The target was an AlpA family transcriptional regulator from Micromonosporaceae.

Target sequence: MVRRRLYGSAELQERLGVSRVRVVQLTSRPDFPEPFDRLAGGSVWLVEDVEAWISEHQPWKARGADEPPPPED

Starting nanobody, numbered sequentially along the chain: QVQLVESGGGSVQAGGSLRLSCAASGYTSSILSIAWFRQAPGKGDERVAVINTRSGSTNYADSVKGRFTISQDNAKNTVYLQMNSLKPEDTALYYCASLYLDSSGEYSSNWGQGTQVTVSS

Predicted structure:
């Protein structure tokens, strides 16, 4: 038996350091991972899926990362 | 603690049907939803279907819509995946997972060991 943790919307806000509105924008992207389920209080995602997405799209936020964020345009 | 045991896997010809079972035991009152995932050789994991065990709402991956049906029997703490019109592409290890709130109020999941489904052309 394996336990795996999940993020809800509040956990994503904390993990990404962004507002609720920004979480909605990010989680609405076609490349954001499919949630485990959509609950009445919001969607929930596997931590592993979100962390993989972060590593691909925001590598400066990945665990163990020490590179600065990429410059904006 | 919730335990999940899958059964019903096997080998079938293309076009055939199988019914998978995911039997939950232990602290089942905390379960919010149960999902079926699959992992095919050389591919990542795919969520196949999910059922909210309280409301009965379901959702399916596009690849299985119209062919697979998830259902539950709350009296038996069991969730089923009816798999019809099977294709060789459906060959995978199928496993179920429960979504629950733990004692700290955080979302967590428990995962079964899986049952193999093999579809021959």
């Amino acid at each position: 038996m394996v336990r795996r943790r999940l993020y809800g919307s509040a956990e994503l806000q904390e993990r990404l350091g962004v507002s609720r509105v920004r979480v909605v924008q990010l989680t609405s992207r076609p490349d954001f991972p499919e949630p485990f389920d959509r609950l009445a209080g919001g969607s929930v995602w596997l931590v592993e899926d979100v962390e993989a997405w972060i590593s691909e799209h925001q590598p400066w936020k990945a665990r163990g990362a020490d590179e600065p964020p990429p410059p904006e345009d | 603690q919730v335990q999940l045991v899958e059964s019903g896997g096997g080998s079938v010809q293309a076009g055939g049907s199988l019914r998978l079972s995911c039997a939950a035991s232990g602290y089942t009152s905390s379960i919010l939803s149960i999902a079926w995932f699959r992992q095919a050789p050389g591919k990542g994991d795919e969520r196949v279907a999910v059922i909210n065990t309280r409301s009965g709402s379901t959702n399916y991956a596009d690849s299985v819509k119209g062919r697979f049906t998830i259902s539950q029997d709350n009296a038996k703490n069991t969730v089923y995946l009816q798999m019809n019109s099977l294709k060789p592409e459906d060959t995978a290890l199928y496993y179920c997972a429960s979504l629950y709130l733990d004692s700290s109020g955080e979302y967590s999941s428990n995962w079964g060991q899986g049952t193999q489904v093999t579809v021959s052309s």

All structures and binding outcomes here were predicted from models of the interface, and none was measured.

## Mutant 1

The first mutant combined S33N, D102E, Y107T and N110E. In the starting binder, S33 hydrogen-bonded to target D37, D102 formed a salt bridge with target R3, and N110 touched target M1. Y107 paired its backbone with target L6 and lay against L6, G8, L39 and V44.

Relative to the starting design, these mutations seemed to strongly disfavor predicted complex formation. The mutant could not be placed reliably. Losing the broad tyrosine contact may have mattered, but no mutation was isolated.

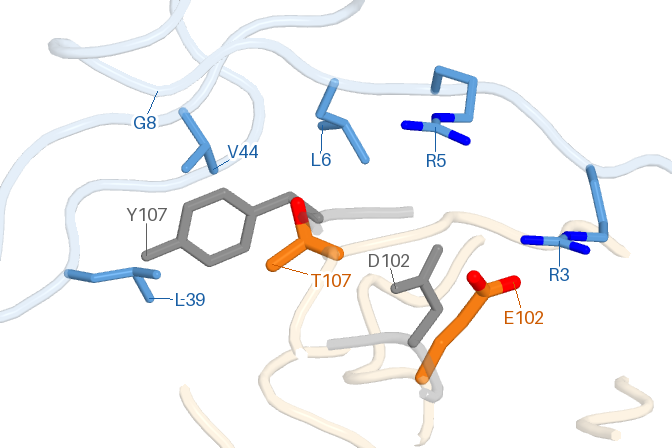
Y107T and D102E, overlaid on the earlier pose near target R3, L6, L39 and V44, with old side chains gray, new ones orange and target residues blue. Dashes in these pictures mark polar contacts in a single prediction; the text counts only contacts that most of the models share.

## Mutant 2

V50K replaced a CDR2 valine that rested against target D37.

Scoring V50K suggested poorer binding to the target. Its position in the complex was uncertain, so contacts could not explain why a lysine beside an aspartate fared badly in this background.

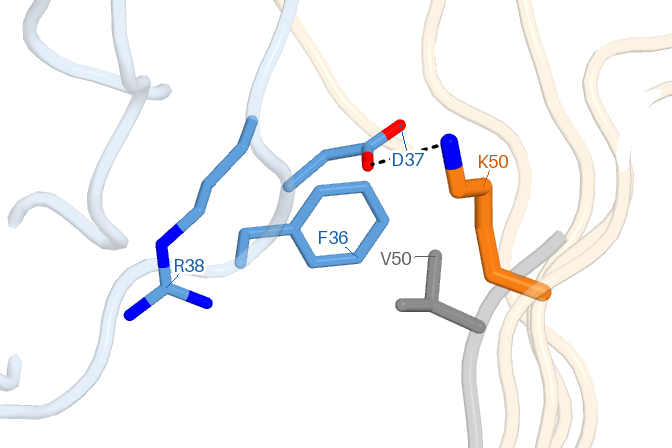
V50K beside target F36, D37 and R38.

## Mutant 3

L99V shortened a CDR3 leucine that sat among target L6, F36, L39 and V44.

The predicted effect on binding was strongly detrimental, and no dependable complex emerged. With the surrounding binder residues unchanged, valine may have left this hydrophobic patch underfilled.

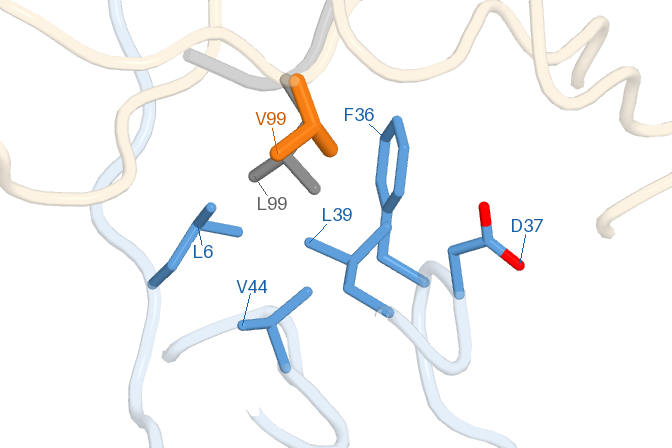
L99V among target L6, F36, L39 and V44.

## Mutant 4

S98L, L99I, D102R and S108I all fell in CDR3. Binder S98 had grazed target F36, L99 covered the hydrophobic patch, and D102 paired with target R3. S108 hydrogen-bonded to target R3 and the R4 backbone.

Relative to the running best, the set was predicted to disfavor complex formation heavily. The binding geometry was unresolved. D102R could have turned attraction to R3 into repulsion, though its share was unknown.

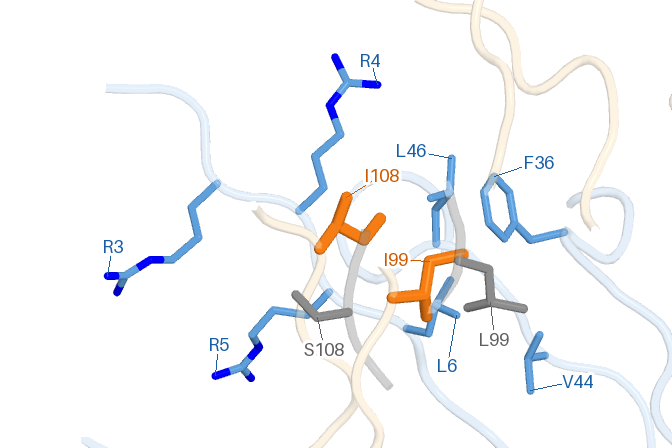
S108I and L99I near target R3, R4, L6 and F36.

## Mutant 5

A97M enlarged a CDR3 alanine that contacted target F36.

Scoring it suggested much poorer binding, with no trustworthy placement on the target. Methionine may have been too long for the space beside the aromatic ring.

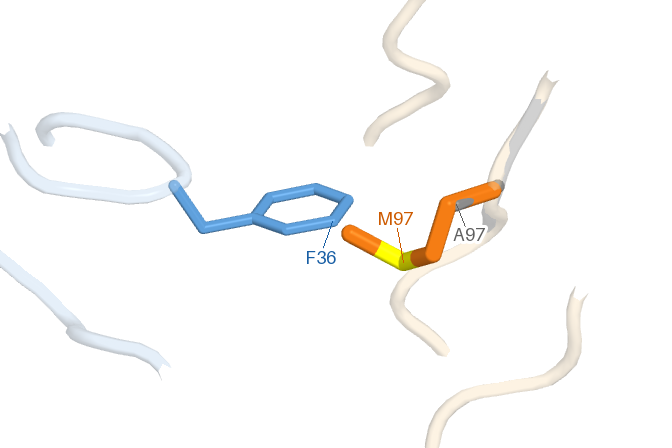
A97M, overlaid on the earlier pose beside target F36.

## Mutant 6

This mutant carried L32Y, N59S, S109K and N110Y. Binder L32 and N59 had only brushed target L39 and R38, respectively. S109 hydrogen-bonded to the target R4 backbone, and N110 touched target M1.

The computed effect on binding was severely detrimental, and the pose was uncertain. A lysine beside the target's R3–R5 arginines might have been repelled, but the other mutations could also have been responsible.

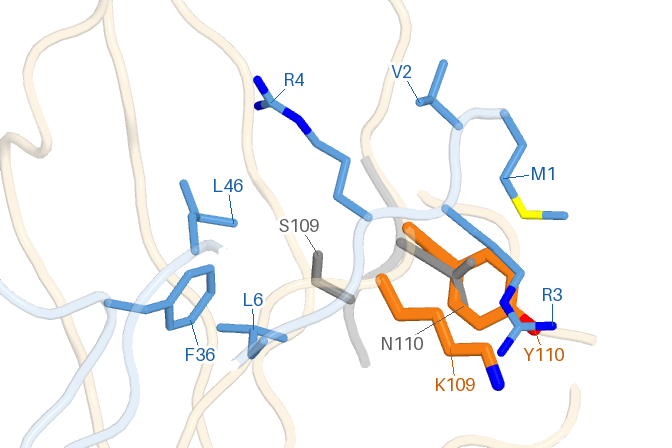
S109K and N110Y, overlaid on the earlier pose near target M1, R4 and L6.

## Mutant 7

L99V was combined with G105N, S108W and S109A. Binder L99 had contacted target L6, F36, L39 and V44, while G105 had no lasting partner. Both serines hydrogen-bonded to the target R4 backbone, and S108 also to R3.

Relative to the running best, the combination seemed to favor complex formation in the model, and all four mutations were carried forward.

W108 lay along target R3, R4 and R5, whose long side chains can suit an aromatic face. A109 kept the backbone bond to R4 and gained contact with L6 and F36. V99 traded target V44 for D37, and N105 remained without a steady contact. Elsewhere, binder L32 settled against target L39 and N110 against R3, while binder A35 lost target F36, R47 lost its bond to P35, and V50 loosened from D37.

Since L99V alone had fared badly, its companions probably compensated, perhaps through the added nonpolar contact, though none could be credited individually.

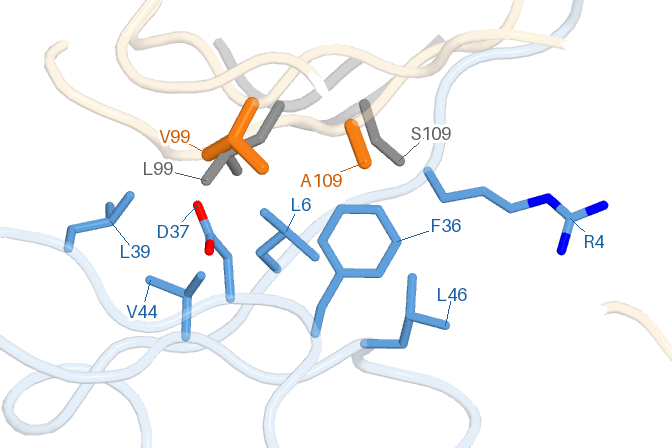
L99V and S109A near target R4, L6, F36 and L39.

## Mutant 8

N52L replaced a CDR2 asparagine that had only glancing contact with target A40.

Scoring N52L suggested better binding, and it joined the running best. The leucine rested against target L39, probably extending the hydrophobic cover that binder L32, V99 and Y107 already gave that residue.

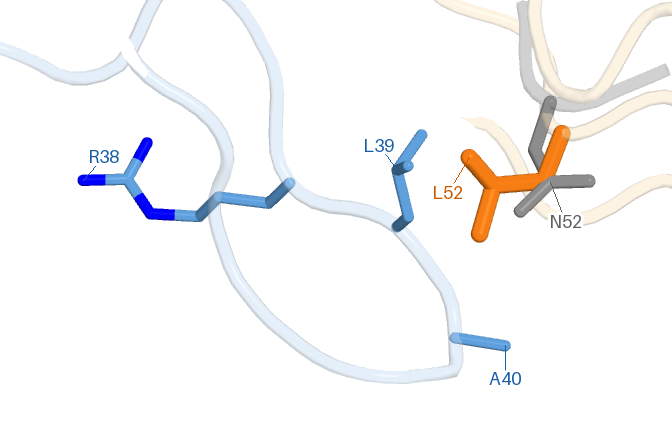
N52L beside target R38, L39 and A40.

## Mutant 9

S33G, V99S, W108Y and N110V came together. Binder S33 had hydrogen-bonded to target D37, and V99 touched target L6, F36, D37 and L39. W108 lined target R3–R5, and N110 met R3.

The predicted effect on binding was strongly detrimental, with no reliable arrangement of the chains. Removing the S33 hydroxyl and putting a polar residue on the hydrophobic patch were both plausible costs.

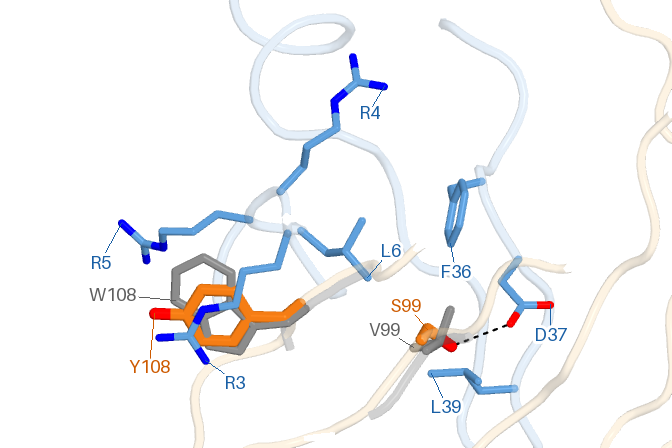
V99S and W108Y near target R3–R5, L6, F36 and L39.

## Mutant 10

The mutations were V99A, Y100I, W108Q and A109S. Binder V99 and A109 had shared target L6 and F36, Y100 hydrogen-bonded to target R3, and W108 covered R3–R5.

Relative to the running best, they seemed to sharply disfavor modeled complex formation. No convincing pose was found. Together they may have removed too much nonpolar contact, along with the tyrosine's hydrogen bond.

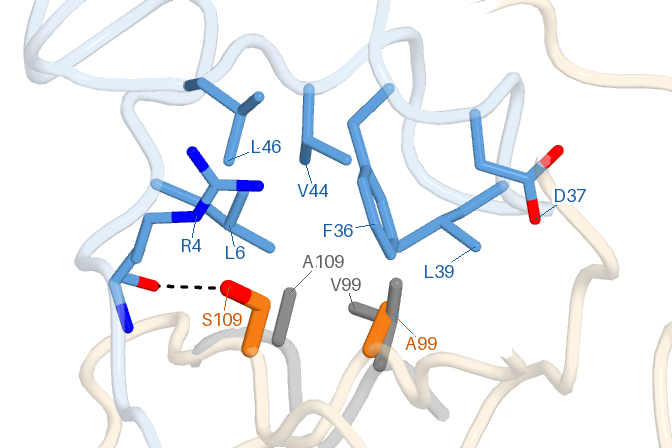
A109S and V99A near target R4, L6, F36 and L39.

## Mutant 11

This mutant combined L32S, L52R, A109F and N110H. Both binder leucines had touched target L39. A109 bonded to the target R4 backbone and contacted L6 and F36, and N110 touched R3.

Scoring the set suggested far poorer binding, and its placement remained unsettled. Polar replacements could have uncovered target L39, or phenylalanine could have overfilled the alanine's space.

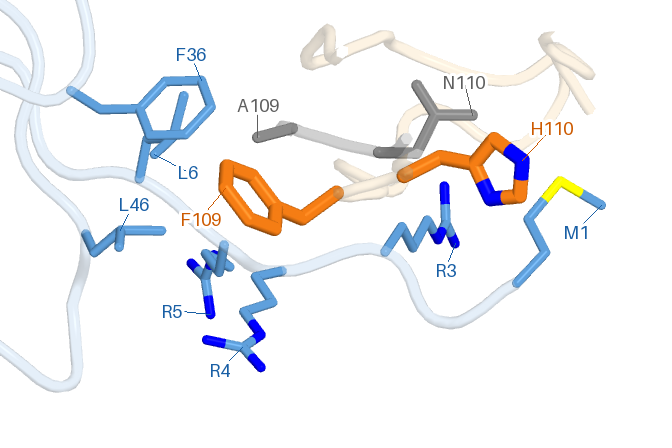
A109F and N110H, overlaid on the earlier pose near target R3, R4, L6 and F36.

## Mutant 12

S33F accompanied Y107E, W108E and N110D. Binder S33 had bonded to target D37, and Y107 spanned target L6, G8, E11, L39 and V44. W108 and N110 lay against the target's R3–R5 stretch.

The computed effect on binding was highly detrimental, and the complex could not be modeled with confidence. Any attraction to the arginines apparently failed to offset the other changes, which included losing two aromatic contact surfaces.

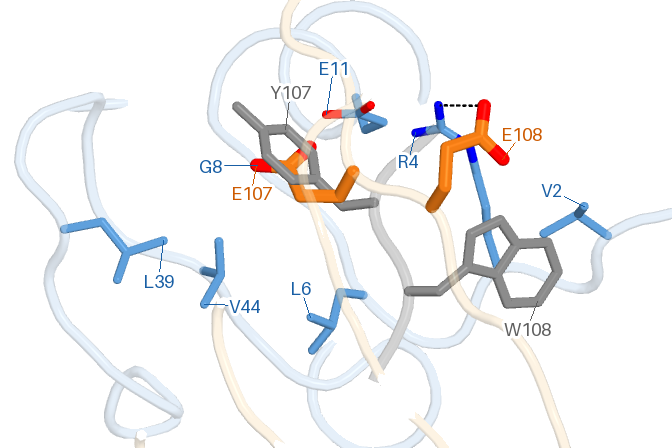
Y107E and W108E near target R4, L6, E11 and L39.

## Mutant 13

V50K was tried again, now on a running best in which binder V50 made only faint contact with target D37.

Relative to the running best, V50K seemed to favor predicted complex formation, and it was kept. K50 formed a salt bridge with D37 and hydrogen-bonded to the target R38 backbone. Binder R47 also gained a salt bridge with D37, while binder F37 lost contact with target F36.

The charge pairing probably drove the gain. Given mutant 2, it seemed to depend on the intervening mutations, which may have given lysine room to reach its partners.

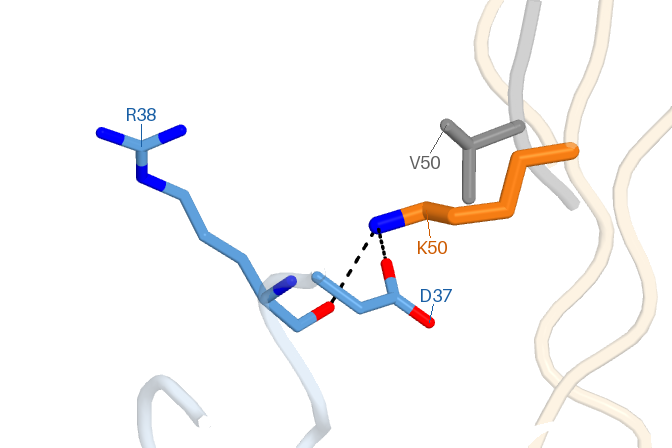
V50K beside target D37 and R38.

## Mutant 14

Y107R replaced the CDR3 tyrosine that paired its backbone with target L6 and contacted L6, G8, E11, L39 and V44.

Scoring Y107R suggested much poorer binding. The arginine kept the backbone bond and L6 contact and formed a salt bridge with E11. However, it no longer touched G8, L39 or V44, and binder V99 also lost L39. The new charge pair apparently could not replace the ring's hydrophobic coverage.

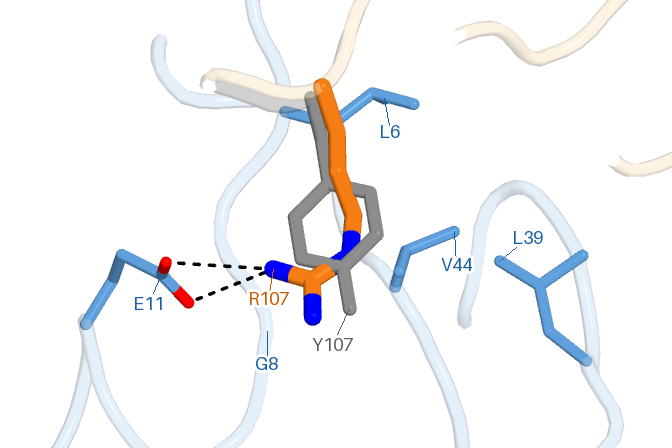
Y107R near target L6, G8, E11, L39 and V44.

## Mutant 15

S33N, this time alone, changed the CDR1 serine that hydrogen-bonded to target D37.

The predicted effect on binding was strongly detrimental. Asparagine preserved that bond, but binder L52 lost target L39 and binder V99 lost target D37. The larger side chain may have pushed its neighbors away from the target.

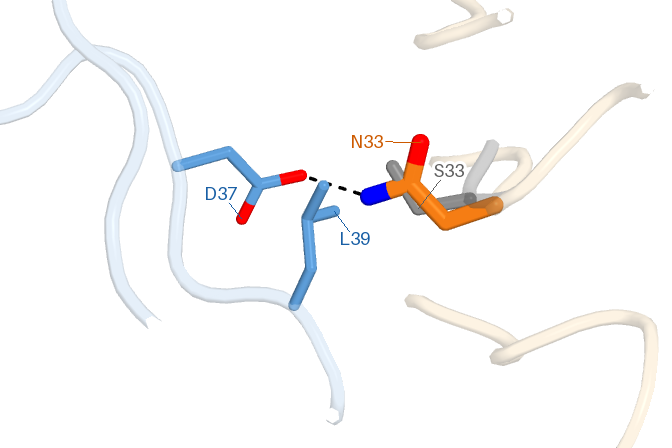
S33N beside target D37 and L39.

## Mutant 16

Y100N replaced the CDR3 tyrosine that hydrogen-bonded to target R3.

Relative to the running best, Y100N seemed to disfavor complex formation in the model. N100 had no persistent partner, probably because it was too short to reach R3. Binder Y107 lost target E11 and N110 lost R3, although binder F37 regained target F36.

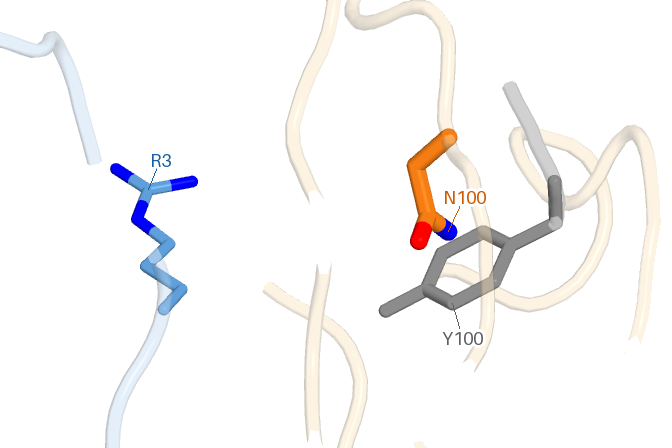
Y100N near target R3.

## Mutant 17

V99K changed the CDR3 valine that touched target L6, F36, D37 and L39.

Scoring V99K suggested far poorer binding, and no credible pose resulted. Despite the nearby D37, burying a charge among mostly hydrophobic residues was probably costly.

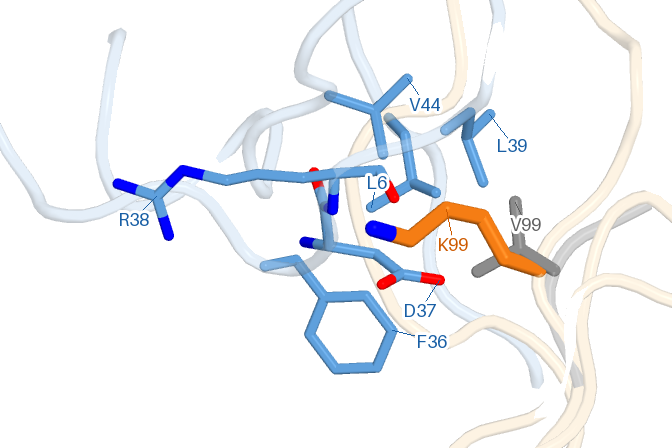
V99K, overlaid on the earlier pose among target L6, F36, D37 and L39.

## The best design and what the predictions favored

Mutant 13 was best overall, carrying V50K, N52L, L99V, G105N, S108W and S109A. Its interface was modeled with confidence, and its predicted binding was far better than that of the start.

Final sequence: QVQLVESGGGSVQAGGSLRLSCAASGYTSSILSIAWFRQAPGKGDERVAKILTRSGSTNYADSVKGRFTISQDNAKNTVYLQMNSLKPEDTALYYCASVYLDSSNEYWANWGQGTQVTVSS

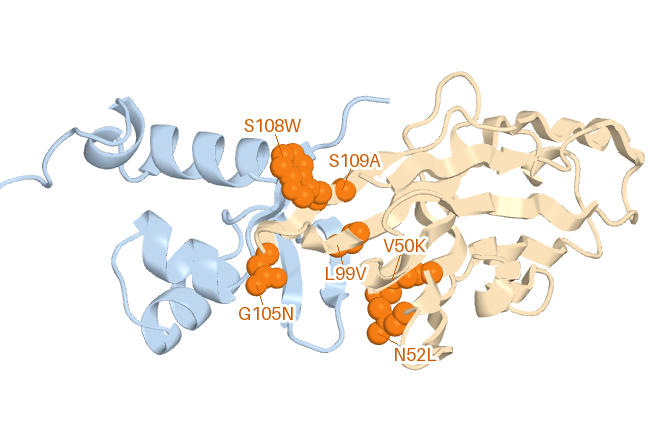
The final complex, with the target pale blue, the binder pale orange and side chains that differ from the start as orange spheres.

The predictions favored nonpolar coverage of target L6, F36, L39 and V44. The binder supplied this through an aromatic ring at 107, leucines at 32 and 52, and compact side chains at 99 and 109, with valine at 99 succeeding only alongside other mutations.

Along target R3–L6, the favored design had backbone hydrogen bonds from binder 107 and 109, W108 across the arginines, Y100 reaching R3 and E106 pairing with R5. At target D37, the predictions favored a small hydrogen-bonding serine at binder 33 and positive charges from R47 and K50, the latter helping only in the later background.

They argued against charged side chains at binder 99 or 107, extra bulk at 33 or 97, and shortening Y100.